# Nanobody replacements against a Chromobacteriaceae DUF4936 domain-containing protein

The target was a DUF4936 domain-containing protein from Chromobacteriaceae: MTATLYCYFKAPAEPETVLNRFRALQMELAAAGWAGELLRRCDDADTWMEVYPGIADRDVFRSAWQAARLRHGLSLPASEEWFQPL

The starting nanobody, numbered sequentially along its chain, was: EVQLVESGGGVVQPGGSLRLSCAASGFTISDYGMYWYRQAAGIERELIASIYKNGATFYVDSVKGRFTISRDNSENTMYLQMNSLRAEDTGLYYCAKELDADDLDEDLTLDELYVWGQGTLVTVSS

A model of the two together, with the target as the first chain:
Amino acid sequence: MTATLYCYFKAPAEPETVLNRFRALQMELAAAGWAGELLRRCDDADTWMEVYPGIADRDVFRSAWQAARLRHGLSLPASEEWFQPL
Amino acid sequence: EVQLVESGGGVVQPGGSLRLSCAASGFTISDYGMYWYRQAAGIERELIASIYKNGATFYVDSVKGRFTISRDNSENTMYLQMNSLRAEDTGLYYCAKELDADDLDEDLTLDELYVWGQGTLVTVSS
Repeated sequence: MTATLYCYFKAPAEPETVLNRFRALQMELAAAGWAGELLRRCDDADTWMEVYPGIADRDVFRSAWQAARLRHGLSLPASEEWFQPL
Repeated sequence: EVQLVESGGGVVQPGGSLRLSCAASGFTISDYGMYWYRQAAGIERELIASIYKNGATFYVDSVKGRFTISRDNSENTMYLQMNSLRAEDTGLYYCAKELDADDLDEDLTLDELYVWGQGTLVTVSS
């Protein structure tokens, strides 16, 4: 049974620079087998969300993901929510 | 006690090769993500290669195709094979072990994110 991480936060002041950093982060994680997306909330363009589906081991992923965010300069305040299929 | 000991650094000519070793004790290397970082003089440590628990690897563009990260679980040792070395590869090379999930904290600095080895020096010069 796999889970999905949803991580949402307020968009930072320099969105083009931060988008490039998220692209690099998600390319790194995708190379490790953890494909993800970066989304913008439809009714609040200042709210962004990372989504990583198909996570088999949440602890393994979360450790790698937090370290990678720090390495890419993405230590933004955020809310993490984990979901699994019904 | 968790310990990481790097070895295999040295002086080599441009175009040469070196193989670095990171011998681990106090934990099973295959249970964790493991990393190689390097630090040139006056610069922050930079990630160069990763091997994750699931066996997947990642390389930064500057070393991709030249460096290979691997591990030997029977010897509890991680390796970095460095080929086609360039002057810009000169630096102190560190191995790093990711923390247990229970030890992660959103306030951690880079130095606190990992258990680090002492480093092994690689000098590429003619």

All structures and binding outcomes were computed, and none was tested experimentally.

## 1. L113F

Binder L113, in CDR3, rested against target A67 and L70. As a result of L113F, predicted affinity was lost, and the starting design remained the parent, the best design so far. The mutant could not be placed reliably on the target. A rigid aromatic ring may have fitted this helical patch less well than leucine.

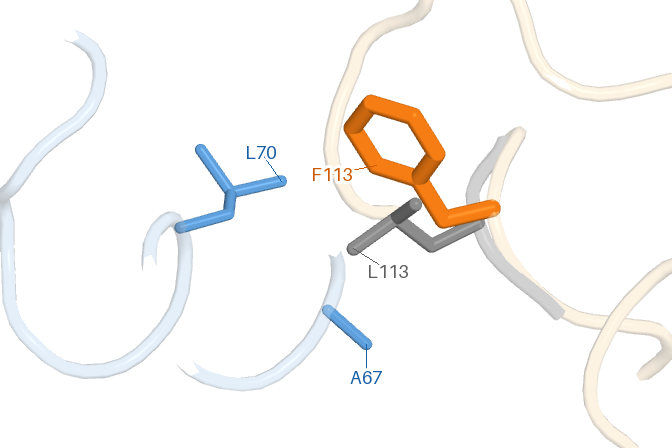
L113F beside target A67 and L70, with the old side chain in gray, the new one in orange and target residues in blue. Here and below, any dashes link polar atoms that lie close in one sampled model; only those that persist from model to model count as bonds in the text.

## 2. Y52W and T57I

In CDR2, Y52 hydrogen-bonded to target E28 and contacted A32, W34 and A64, while binder T57 grazed target A31. Basically, Y52W with T57I pushed predicted binding upward, and this mutant became the parent.

In a shifted pose, W52 kept tyrosine's partners and added packing against target E28 and L29. Binder Y35 engaged target R71 and binder S50 bonded to E28, while contacts with target V60 and S63 were lost. The broader indole ring probably covered the surface better, although its effect was not separated from that of T57I.

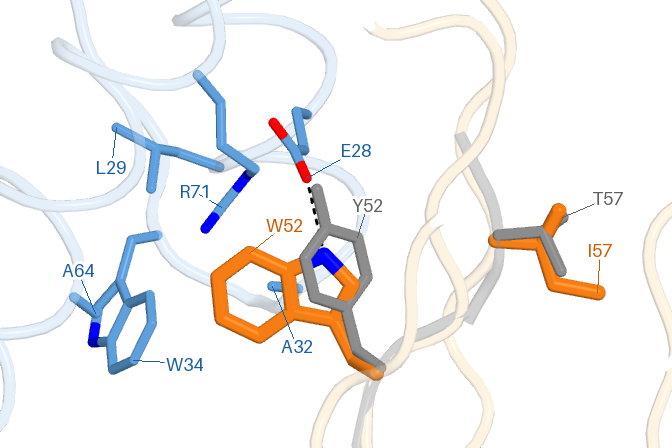
Y52W and T57I with target E28, L29, A32, W34, A64 and R71.

## 3. W52R and Y114F

Binder W52 lay against the target patch around E28 and A32, and Y114 in CDR3 touched and hydrogen-bonded to target R71. In silico, W52R with Y114F lowered affinity sharply, and the parent was kept. No dependable pose emerged. Charge on a largely nonpolar patch, loss of the tyrosine hydroxyl, or both could have been responsible.

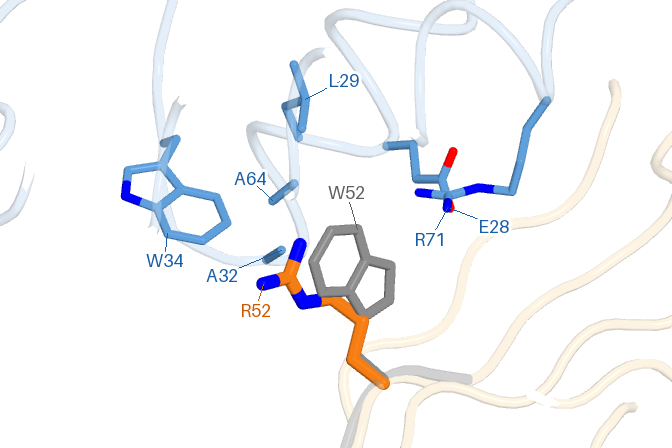
W52R with target E28, L29, A32, W34, A64 and R71.

## 4. L113D

Binder L113 made nonpolar contact with target A67 and L70. As a result of L113D, much predicted affinity was lost, and the replacement was discarded. The binding mode became uncertain, plausibly because aspartate is costly to strip of water and offers little to alanine and leucine side chains.

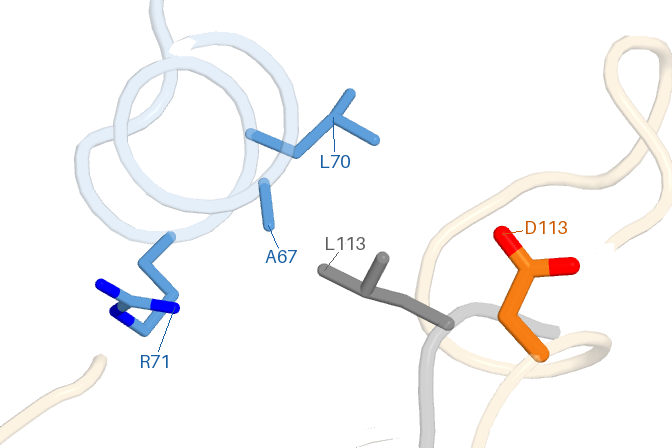
L113D with target A67, L70 and R71.

## 5. S50K and W52N

In CDR2, S50 and W52 both hydrogen-bonded to target E28, with the tryptophan also covering nearby residues. Basically, S50K with W52N pushed predicted binding far downward, so the parent stood. No convincing complex formed. Lysine could in principle pair with glutamate, but it may have been too long here, and asparagine lacked the ring's surface area.

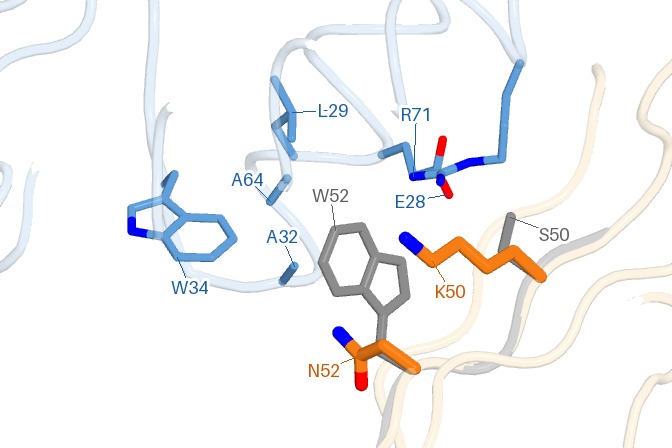
S50K and W52N with target E28, L29, A32, W34, A64 and R71.

## 6. W52Y and E106D

Binder W52 covered target E28 and its neighbors, while E106 in CDR3 formed a salt bridge with target R62 and contacted Q66. In silico, W52Y with E106D lowered affinity, and the pair was rejected.

The pose moved. Y52 still met target A32, W34 and A64 but not E28 or L29, and D106 only brushed target L70 and S75. Binder Y35 and S50 lost their hydrogen bonds. This largely undid the rearrangement in mutant 2, suggesting that the ring at position 52 influenced how the whole nanobody sat.

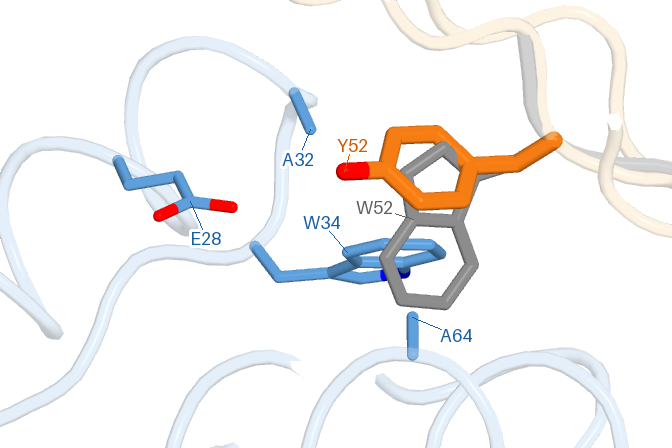
W52Y with target E28, A32, W34 and A64.

## 7. S50E and L113Q

Binder S50 bonded to target E28, and binder L113 lay on target A67 and L70. As a result of S50E and L113Q, predicted affinity fell steeply, and neither was retained. With no reliable pose, likely explanations were repulsion between the two glutamates and a polar amide on a nonpolar patch.

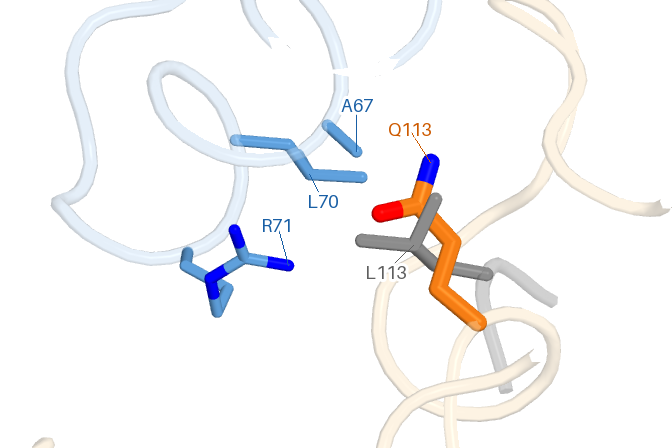
L113Q with target A67, L70 and R71.

## 8. Y35S and N54Y

Y35 in CDR1 lay against target R71 and hydrogen-bonded to it, while N54 in CDR2 bonded to the backbone of target A32. Basically, Y35S with N54Y pushed predicted binding downward, leaving the parent in place.

S35 scarcely reached R71, and Y54 found no lasting partner. Binder E98 gained a salt bridge to R71, but binder Y114 lost its bond there, and CDR3 packing on target Q66 and L70 lapsed. The new charge pair apparently did not offset these losses.

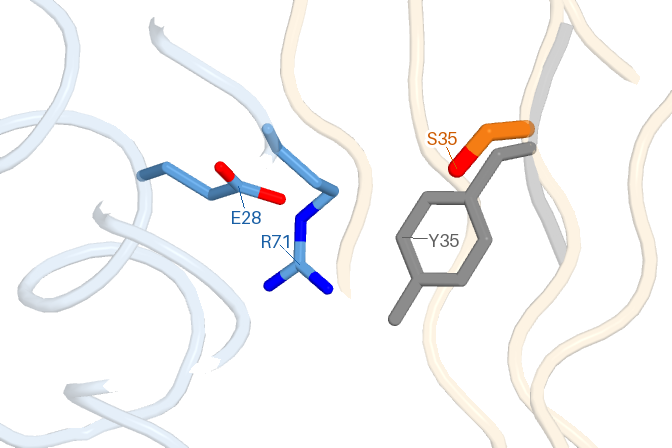
Y35S with target E28 and R71.

## 9. L104Y and L108N

In CDR3, L104 and L108 only skimmed target S63 and L70, respectively. In silico, L104Y with L108N left affinity about the same, and the parent was kept. Y104 lightly touched target Q66 and A67, and N108 stayed near L70. Binder N54 lost its backbone bond and E106 its contact with target Q66. Both replaced positions were probably peripheral enough to tolerate different chemistry.

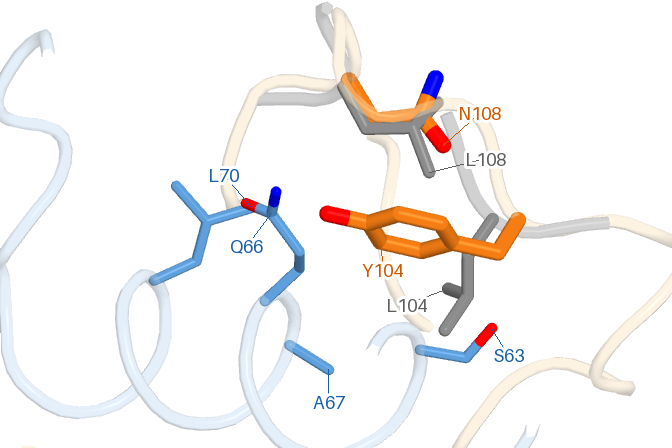
L104Y and L108N with target S63, Q66, A67 and L70.

## 10. Y35L and S50F

Binder Y35 and S50 hydrogen-bonded to target R71 and E28, respectively. As a result of Y35L and S50F, predicted affinity dropped greatly, and both were discarded. The mutant had no trustworthy pose. Removing both hydroxyls may have left two charged target residues facing nonpolar groups, with phenylalanine adding crowding.

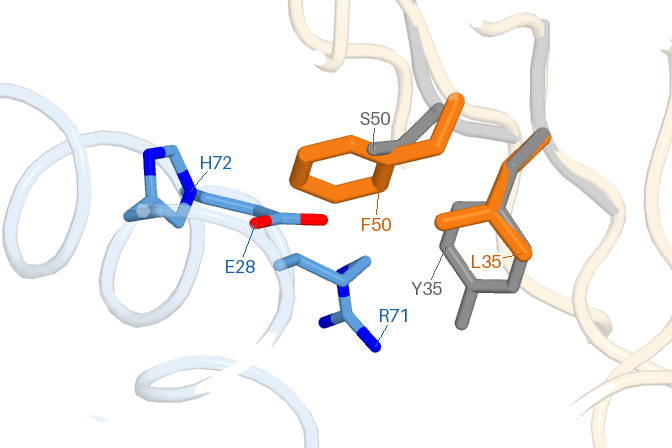
Y35L and S50F with target E28, R71 and H72.

## 11. S50K and A101S

Binder S50 bonded to target E28, whereas A101 in CDR3 had no persistent contact. Basically, S50K with A101S drove predicted binding far downward, and the parent stood. No clear binding mode remained. Because position 101 contributed no steady interaction, the long lysine in place of a compact serine was the likelier cause.

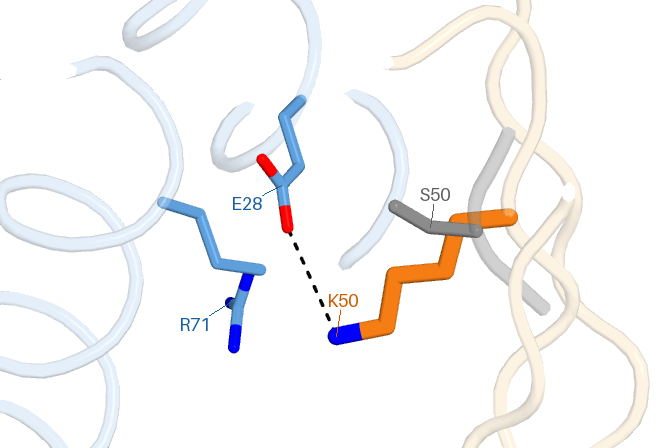
S50K with target E28 and R71.

## 12. F58N and L104Q

F58 in CDR2 nestled among target A24, M27, E28 and H72, while binder L104 grazed target S63. In silico, F58N with L104Q lowered affinity severely, and the pair was dropped. The complex could not be modelled confidently. Since position 104 had already tolerated a replacement, loss of the phenyl ring spanning two target helices probably mattered more.

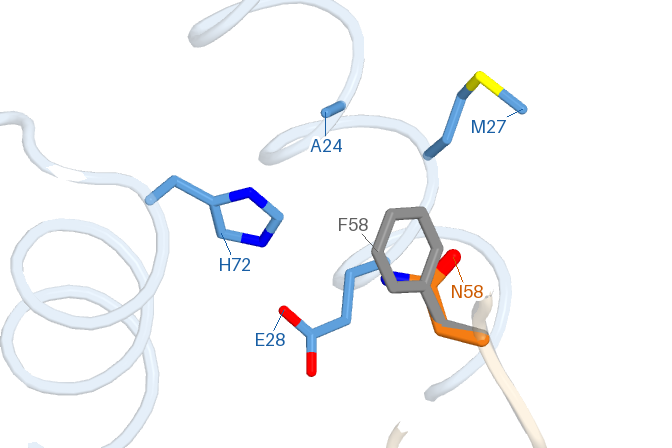
F58N with target A24, M27, E28 and H72.

## 13. S50I and F58V

Binder S50 and F58 both met target E28, and the phenylalanine also reached A24, M27 and H72. As a result of S50I and F58V, much predicted affinity was lost, and the parent was retained. Placement was again uncertain. Isoleucine could not supply serine's side-chain hydrogen bond, and valine, although hydrophobic, was perhaps too short to substitute for the ring.

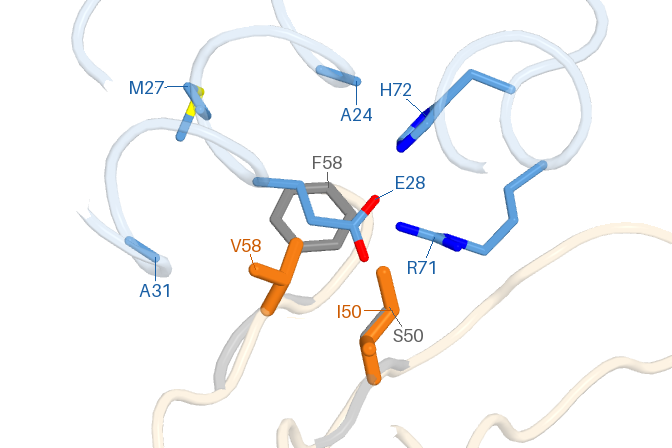
S50I and F58V with target A24, M27, E28, A31, R71 and H72.

## 14. W52D and A56I

In CDR2, W52 and A56 both contacted target A32, with the tryptophan also bonding to E28. Basically, W52D with A56I pushed predicted binding steeply downward, and neither was kept. No credible pose was found. Aspartate may have been repelled by target E28, and branched isoleucine may have crowded A32.

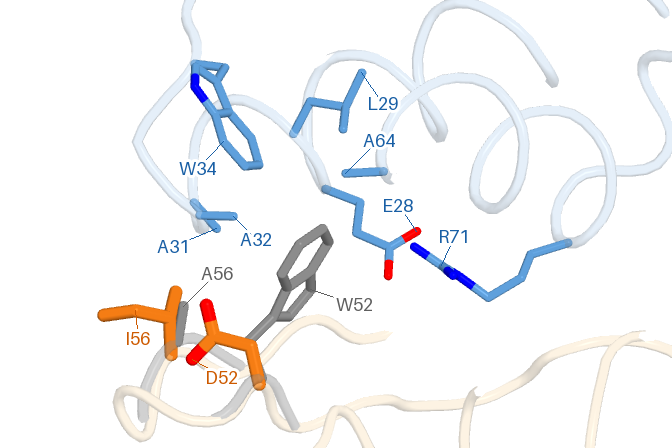
W52D and A56I with target residues including E28, A31, A32 and W34.

## 15. W52M and A56M

Binder W52 spanned target E28, L29, A32, W34 and A64, and binder A56 adjoined A32. In silico, W52M with A56M greatly lowered affinity, so the parent remained. The lack of a settled pose suggested that hydrophobicity alone was insufficient: flexible methionine offered no flat ring at position 52 and added bulk at 56.

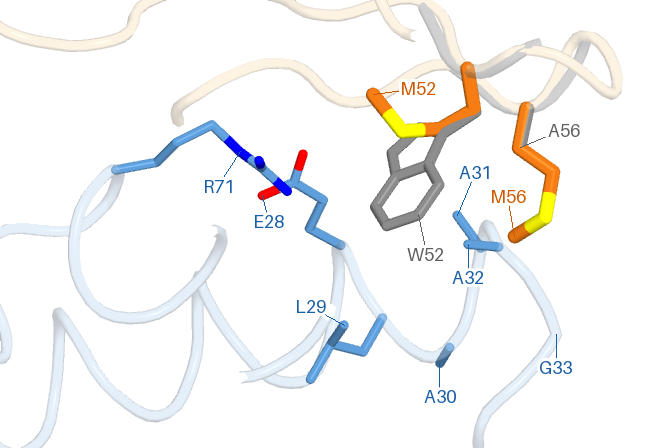
W52M and A56M with target E28 through G33 and R71.

## 16. W52Y and F58K

Binder W52 and F58 covered neighboring patches that shared target E28. As a result of W52Y and F58K, predicted affinity fell sharply, and the mutant was rejected. It had no reliable pose, whereas earlier designs with Y52 did. Lysine's charge beside target A24 and M27 was therefore a plausible additional penalty.

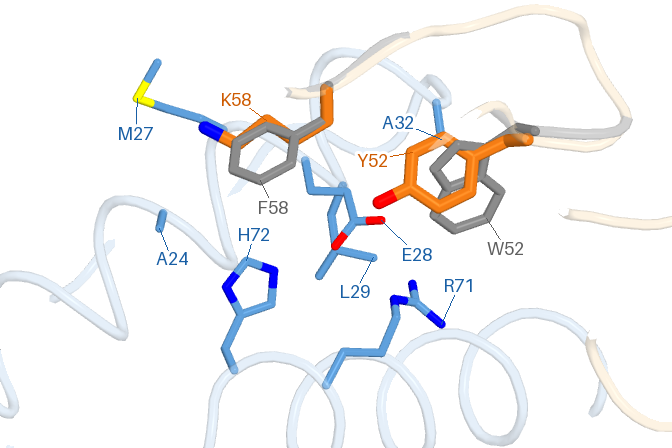
W52Y and F58K with target residues including A24, M27, E28, A32 and H72.

## 17. A56G

Binder A56, in CDR2, sat against target A32. Basically, A56G pushed predicted binding upward, and it joined Y52W and T57I in the parent.

G56 only brushed target A31, but binder N54 now packed against A32 and binder L110 against target R71. The hydrogen bonds from binder Y35 and W52 disappeared, as did the latter's contact with target L29. Removing the methyl group, or freeing the backbone, may have let CDR2 settle more comfortably against the end of the target helix.

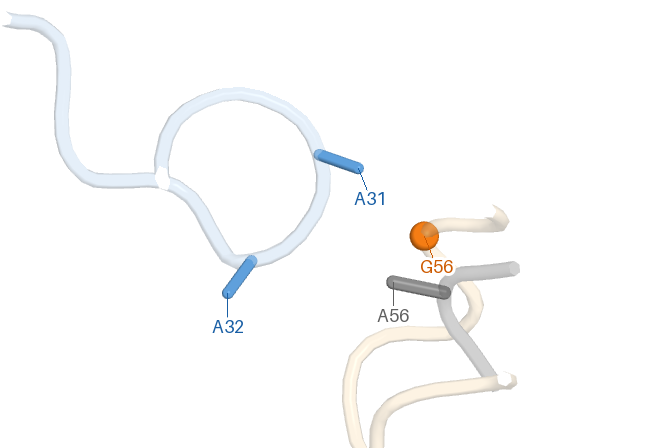
A56G with target A31 and A32.

## 18. G33A and E106D

Binder G33, in CDR1, had no steady target contact, and E106 in CDR3 formed a salt bridge with target R62. In silico, G33A with E106D raised affinity, and both were carried forward.

A33 still had no steady partner, while D106 kept the salt bridge and added a hydrogen bond to target Q66. Binder Y35 regained its bond to target R71 and L104 settled on target S63, although packing of W52 on target W34 and of Y114 on R71 was lost. The shorter acid may have suited this helix, or alanine may have steadied CDR1. The result also hinted that W52Y had been the liability in mutant 6.

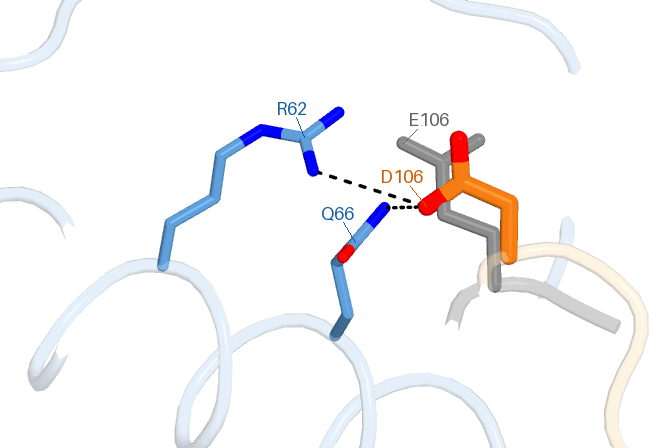
E106D with target R62 and Q66.

## Final design and target preferences

The best design was mutant 18, carrying G33A, Y52W, A56G, T57I and E106D: EVQLVESGGGVVQPGGSLRLSCAASGFTISDYAMYWYRQAAGIERELIASIWKNGGIFYVDSVKGRFTISRDNSENTMYLQMNSLRAEDTGLYYCAKELDADDLDDDLTLDELYVWGQGTLVTVSS

It was predicted to bind far better than the starting design, with moderate confidence in the modelled interface.

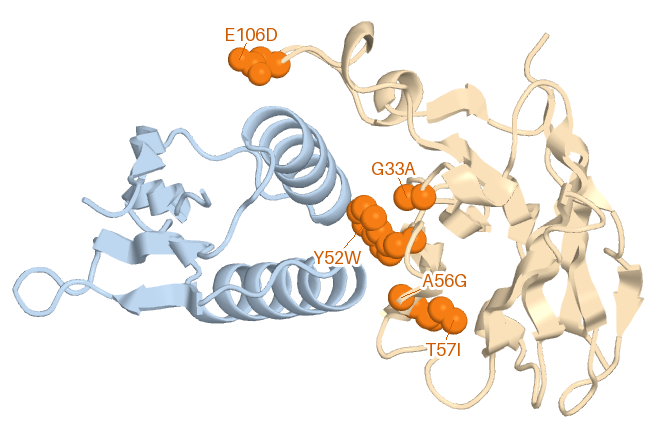
The final complex, with the target in pale blue, the binder in pale orange and side chains that differ from the start as orange spheres.

The predictions favored two aromatic residues in the binder's CDR2: tryptophan at 52 against target E28 and A32, and phenylalanine at 58 against target A24, M27, E28 and H72. Around them, they favored a small hydroxyl at 50 for target E28, asparagine at 54 for the backbone of target A31 and A32, and glycine at 56.

Along the other target helix, they favored binder tyrosines at 35 and 114 bonding to target R71, flanked by framework L47 and CDR3 L110. Leucine at 113 suited target A67 and L70, and aspartate at 106 suited target R62 and Q66.

The predictions disfavored aromatic or polar residues at binder position 113, larger side chains at 50 or 56, and loss of the rings at 35, 52 or 58. Only L113F, L113D and A56G were examined singly, so the other preferences were inferred from paired replacements and modelled contacts.